# Reading a minibinder interface on a cytochrome c domain

The binder covered a largely helical, hydrophobic surface, edged by loops and a few charged side chains, on a cytochrome c domain-containing protein from Alphaproteobacteria.

Target sequence: MPQMDPARGRALFASKGCVVCHSVNGIGGEDAPALDASSMPPMMNPFEFAAKMWRGAEAMVALQREELGEPIELTGQELADIIAFVHSHKEQTIFSIADVPERMKKLMDHSSTGEHHYGVKD

Starting minibinder, 68 residues: MDKEVIFKILIDFLRLFYNYFKENGDDDDSEDYDFFREQFRKFYKEMFGYDIDSEDEVDRMMKLLLTR

Computed backbone of the complex, before any changes:
Amino acid sequence: MPQMDPARGRALFASKGCVVCHSVNGIGGEDAPALDASSMPPMMNPFEFAAKMWRGAEAMVALQREELGEPIELTGQELADIIAFVHSHKEQTIFSIADVPERMKKLMDHSSTGEHHYGVKD
Amino acid sequence: MDKEVIFKILIDFLRLFYNYFKENGDDDDSEDYDFFREQFRKFYKEMFGYDIDSEDEVDRMMKLLLTR
């Protein structure tokens, strides 16, 4: 298996904006499924994760355009590192709001109050 | 196309594994290579809707899609 670095994945999850839509241990957005390691298979299959990503790709890109303004760009290595983070109990224990860039925190707050201009209904 | 961004990322992801197994595995007899070939066949069906019938054709499509 090529190298998959969960520590790099932790940083990328936040800096690329995955955290705006996905939460990990309660940190992140709520518009996409949570990616807690506790809900992942105990034996990581990166191709099963990638297949789920493909099956949801249209919805995910639509959310990225709506909440980030543009689709997220990743290399194959960056995706591999993020997949390792998603399966890493250790790195998810370390993951905190301090990892999230201020720009992404603001986007998480805007998403929570609703981009539909009426928020949580007034 | 909205899915094109994800398609390009996933192809680059598959290339990472293909190049790794090509450099570090035995050819057709490697268990890791056989596992990857099966994963690629599944992805091909997911992406294009066609289930490749033979390992030789799977290998041909991997070379076509993943060596660039």

The binder's first helix ran from target V61 and R65, past W54 and F47, to the target's N-terminus. Its second helix lay against target F47, A51 and R55. Each trial mutated the best design so far and was compared with it. All structures and effects on binding came from computational prediction, with nothing measured.

## Trial 1: K3S/L14R

Given K3S/L14R, predicted binding dropped sharply. In the first helix, K3 had rested against target W54 and E58, and L14 against target F47. The variant could not be placed reliably, so its contacts were unknown. Shortening one side chain and putting a charge beside an aromatic ring could both have hurt. The starting design was retained.

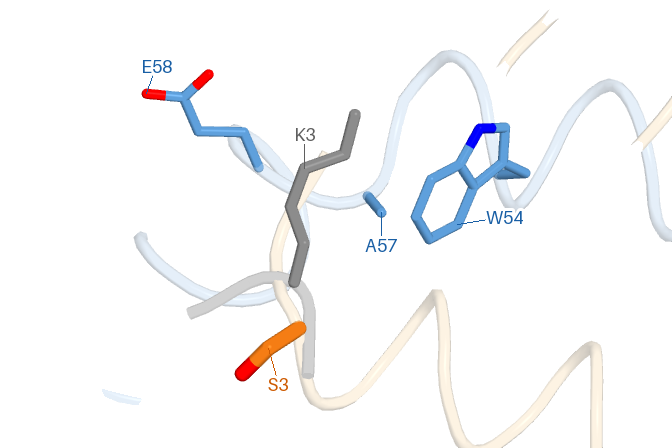
K3S overlaid on the earlier pose near target W54, A57 and E58, with the old side chain gray, the new one orange and target residues blue. Dashes in these pictures mark polar contacts in a single prediction; a bond that most other predictions lack is treated as absent in the text.

## Trial 2: K3R/E46K

K3R/E46K left modelled binding about the same. R3 kept lysine's packing and added a salt bridge to target E58. On the second helix, however, K46 replaced a salt bridge to target R55 with two neighboring positive charges. A gain and a loss may have canceled, and the pair was not kept.

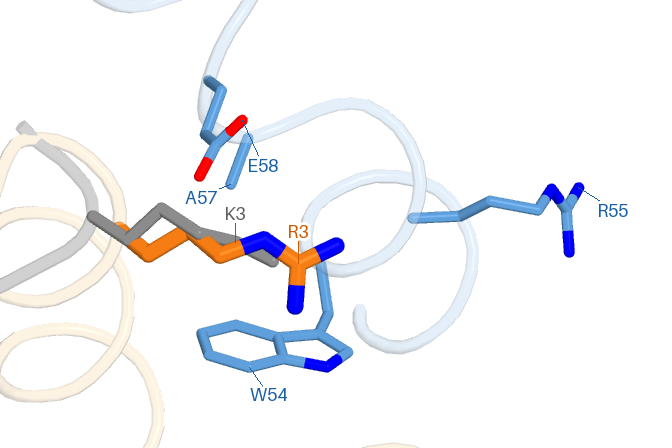
K3R with target W54, R55, A57 and E58.

## Trial 3: D2N/E46L

For D2N/E46L, the prediction was better binding. N2 traded aspartate's salt bridge with target R65 for hydrogen bonds to R65 and to both the side chain and backbone of target E58. An amide can donate and accept hydrogen bonds, which suits a site bearing both charges.

L46 gave up the salt bridge to target R55 but lay against A51, W54 and R55, preserving the backbone hydrogen bond to W54. Either mutation could have driven the gain, and both entered the best design so far.

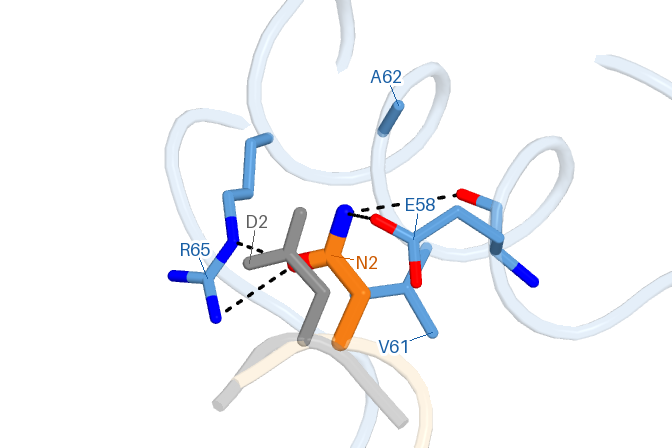
D2N with target E58, V61, A62 and R65.

## Trial 4: N2Q/L16Q

N2Q/L16Q was predicted to reduce affinity. One methylene longer than asparagine, Q2 lost the hydrogen bonds and only grazed target E58 and V61. Q16 gained a hydrogen bond to the backbone of target Q77 but left target P2. The reach of the amide at position 2 may have mattered, although neither mutation was tested alone. Both were discarded.

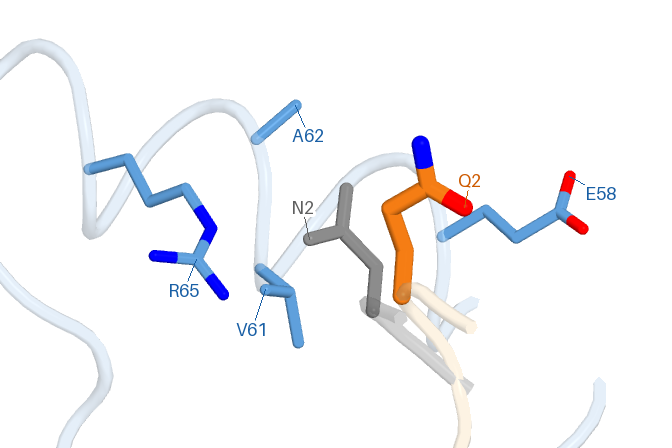
N2Q with target E58, V61, A62 and R65.

## Trial 5: Q39M/L46F

With Q39M/L46F, the modelled complex weakened greatly. M39 touched target F47 as glutamine had. F46 retained only target A51, losing W54, R55 and the backbone hydrogen bond, while binder F43 came away from target F47. The rigid ring plausibly displaced the second helix, though methionine may have contributed. Neither was kept.

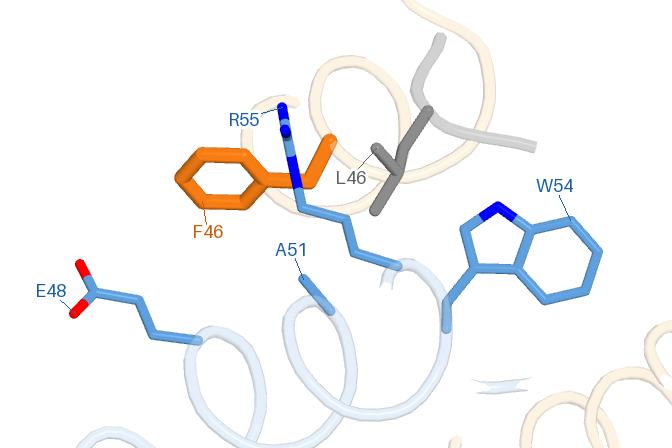
L46F with target E48, A51, W54 and R55.

## Trial 6: M1S/K3R

After M1S/K3R, predicted affinity improved. The binder's M1 had made no consistent contact, and S1 only brushed target R65. K3 had by then been touching only target W54, whereas R3 also reached E58. Arginine's long, positive side chain suits an aromatic ring beside an acid, but its share of the gain was not isolated. Both mutations were carried forward.

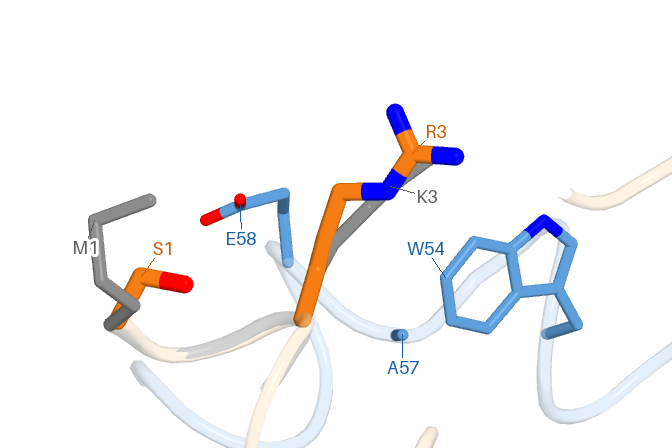
K3R, from M1S/K3R, with target W54, A57 and E58.

## Trial 7: Q39N/F43L

Computed binding rose with Q39N/F43L. The shorter N39 stayed against target F47 and added a hydrogen bond to target N45. L43 covered target F47, A50 and A51 just as phenylalanine had. Elsewhere, binder I6 gained contact with target M53, and binder F35 with target N45. Smaller side chains may have let the helices settle more snugly. This became the best design so far.

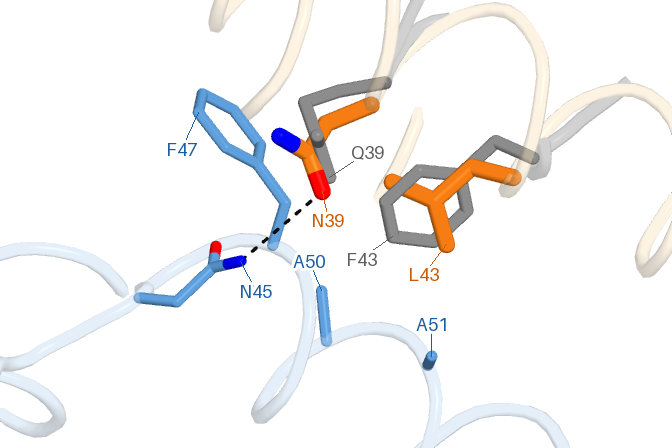
Q39N/F43L with target N45, F47, A50 and A51.

## Trial 8: N2E/L10R

N2E/L10R made the binder far worse in predicted binding. E2 formed a salt bridge with target R65 but lost E58. R10 hydrogen-bonded to the backbone of target W54 but left A50, which leucine had covered. Binder L14 and L43 picked up target W54, while binder R3 lost it and binder V5 lost target V61 and P71. A charge amid the hydrophobic face may have forced this rearrangement. The variant was dropped.

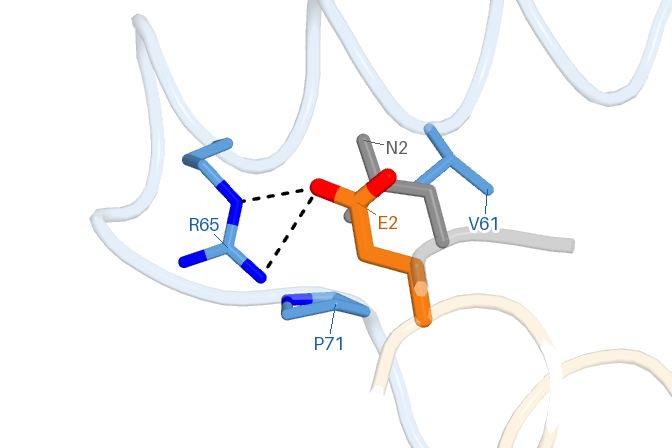
N2E with target V61, R65 and P71, the old binder overlaid on the new pose.

## Trial 9: F13L/L16V

For F13L/L16V, the forecast was little change in binding. F13 had filled a broad hydrophobic patch on the target; L13 kept G76, L79 and A80 but lost P46, F47, A50 and I83. V16 preserved target P2 and Q77 and added G76. The contacts did not explain why losing so much packing cost so little. Neither mutation was adopted.

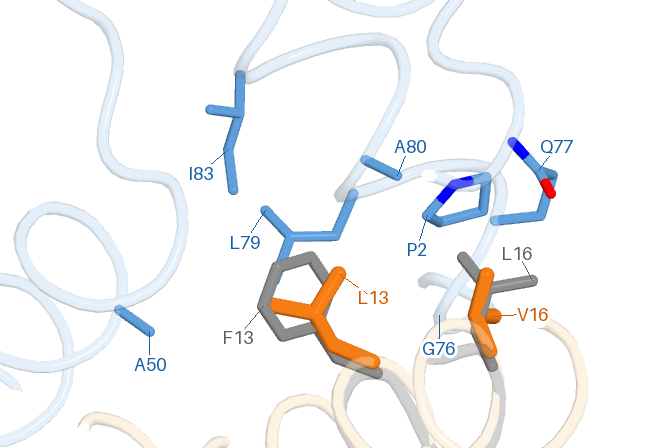
F13L/L16V with target P2, A50, G76, Q77, L79, A80 and I83.

## Trial 10: F13L/L46P

F13L/L46P came out as affinity-reducing in the prediction. L13 shed the same contacts as before. P46 in the binder kept the backbone hydrogen bond to target W54 but lost leucine's packing on A51 and R55. Binder D32 and F35 also lost target M1 and N45, respectively. Since F13L had been tolerated in trial 9, proline, which tends to disrupt helices, was the likelier cause. The pair was set aside.

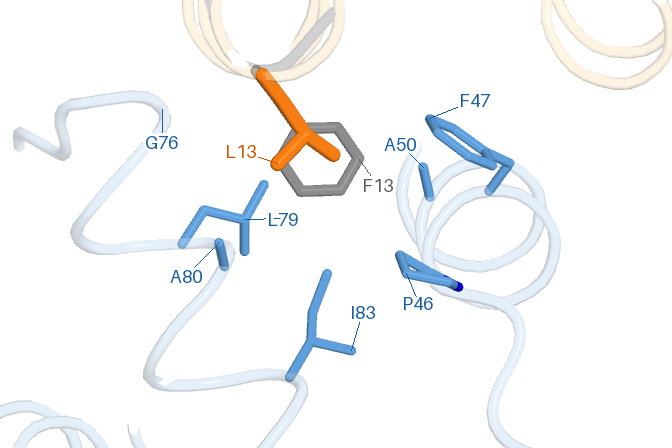
F13L with target P46, F47, A50, G76, L79, A80 and I83.

## Trial 11: N39F/L43Y

Owing to N39F/L43Y, the complex was predicted to weaken considerably. F39 still touched target F47 but could not hydrogen-bond to N45. Y43 retained only target A51, and binder L46 lost that residue. Phenylalanine had fitted at 43 earlier, so the trouble may have been tyrosine's hydroxyl or crowding between two rings a helical turn apart. Both mutations were rejected.

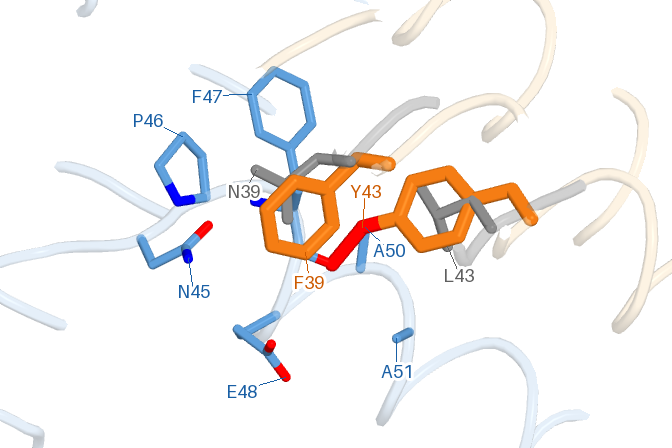
N39F/L43Y with target N45, P46, F47, E48, A50 and A51.

## Trial 12: L10I/F21L

Expected affinity after L10I/F21L was essentially unchanged. I10 met target A50 and W54 as leucine had, suggesting that either aliphatic shape fitted. F21 had only skimmed target M1, so little was lost when L21 made no lasting contact. The best design so far stood.

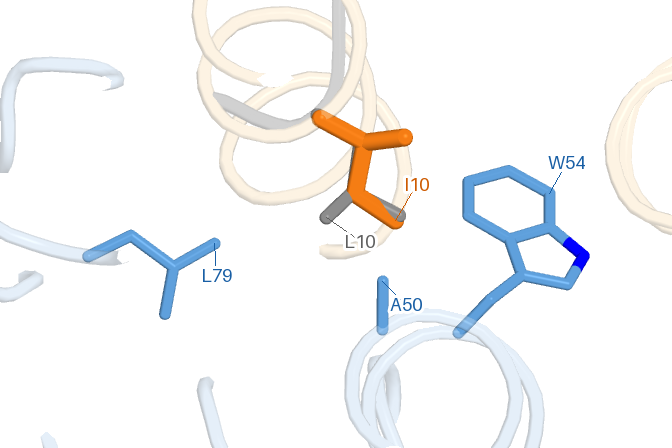
L10I with target A50, W54 and L79.

## Trial 13: F13L/D53K

Given F13L/D53K, predicted binding stayed roughly level. L13 again covered only target G76, L79 and A80. Binder position 53, in a loop, had no stable target contact with either charge, which strengthened the inference that F13L itself was tolerated. Neither mutation was retained.

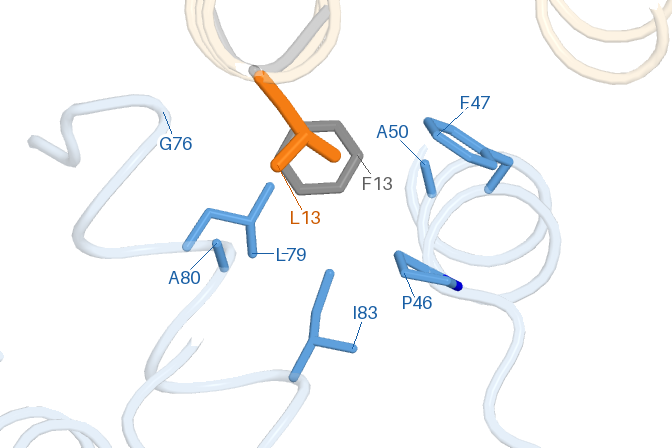
F13L beside target P46, F47, A50, G76, L79, A80 and I83.

## Trial 14: V5I/L16V

V5I/L16V made little difference to modelled binding. I5 kept target P71 but lost V61, and binder I6 lost target M53. V16 again added target G76 to P2 and Q77. These conservative swaps apparently redistributed packing without improving it, and were not carried forward.

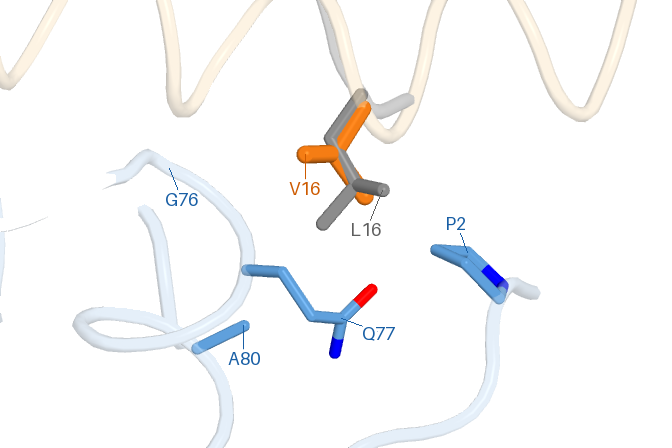
L16V with target P2, G76, Q77 and A80.

## Trial 15: F13L/D59I

With F13L/D59I, binding was predicted to be much the same. L13 repeated its smaller footprint. Position 59, on the binder's third helix, did not engage the target as aspartate or isoleucine, so the added hydrophobic surface presumably had nothing on the target to cover. The pair was not adopted.

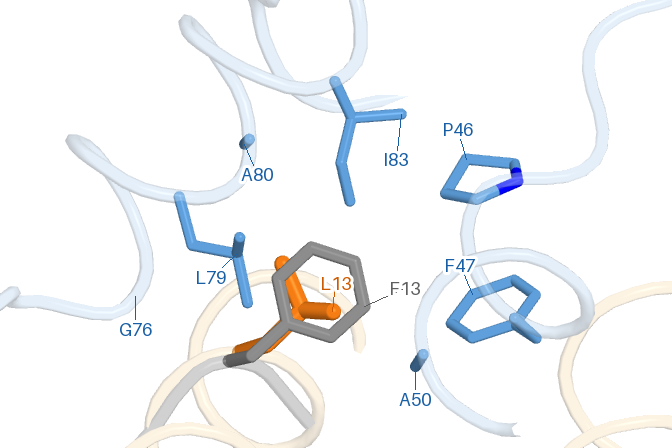
F13L shown with target P46, F47, A50, G76, L79, A80 and I83.

## Trial 16: L10I/L16V

The prediction classed L10I/L16V as roughly affinity-neutral. I10 preserved leucine's contacts with target A50 and W54, and V16 touched target P2, G76 and Q77. Both sites again seemed to accept a β-branched hydrophobic residue without benefit, so neither mutation was kept.

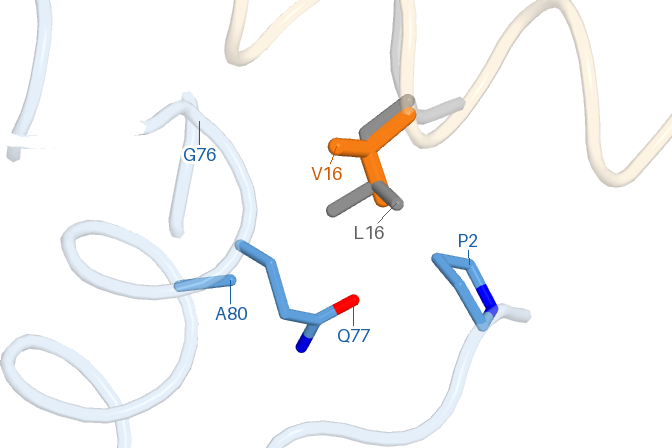
L16V beside target P2, G76, Q77 and A80.

## What this target wants from a binder

The overall best design came from trial 7 and carried M1S/D2N/K3R/Q39N/F43L/E46L. Its predicted binding was far better than the starting design's, with a confidently modelled interface.

Final sequence: SNREVIFKILIDFLRLFYNYFKENGDDDDSEDYDFFRENFRKLYKLMFGYDIDSEDEVDRMMKLLLTR

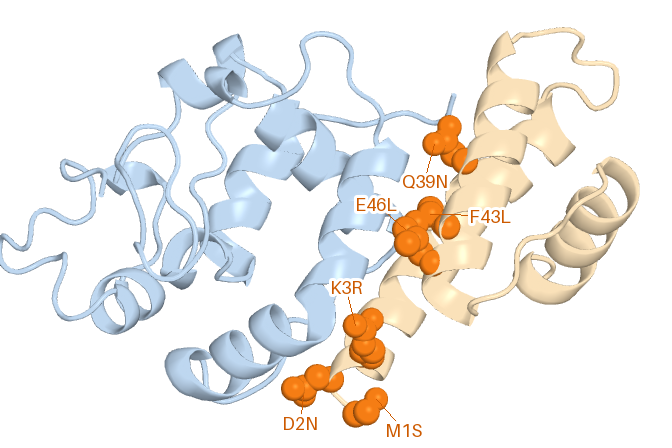
The whole final complex, with the target pale blue, the binder pale orange and side chains that differ from the start as orange spheres.

The predictions favored a hydrophobic face on the first helix, with binder V5, I6, F7, I9, L10, F13, L14, L16 and F17 spread over the target patch around F47, A50, W54, V61 and L79. Positions 5, 10, 13 and 16 tolerated conservative hydrophobic swaps. At the edge, the favored design placed N2 against target E58 and R65, and R3 against target W54 and E58, with a salt bridge to the latter. Binder D12 and Y20, never varied, hydrogen-bonded to the backbone of target G76 and M1.

On the second helix, the predictions favored modest side chains: asparagine at 39 to hydrogen-bond with target N45, and leucines at 43 and 46 to cover target F47, A50, A51 and R55.

Because mutations came in pairs, the warnings are inferences. The predictions argued against arginine at binder positions 10 or 14, glutamine or glutamate at 2, methionine or phenylalanine at 39, tyrosine at 43, and phenylalanine or proline at 46.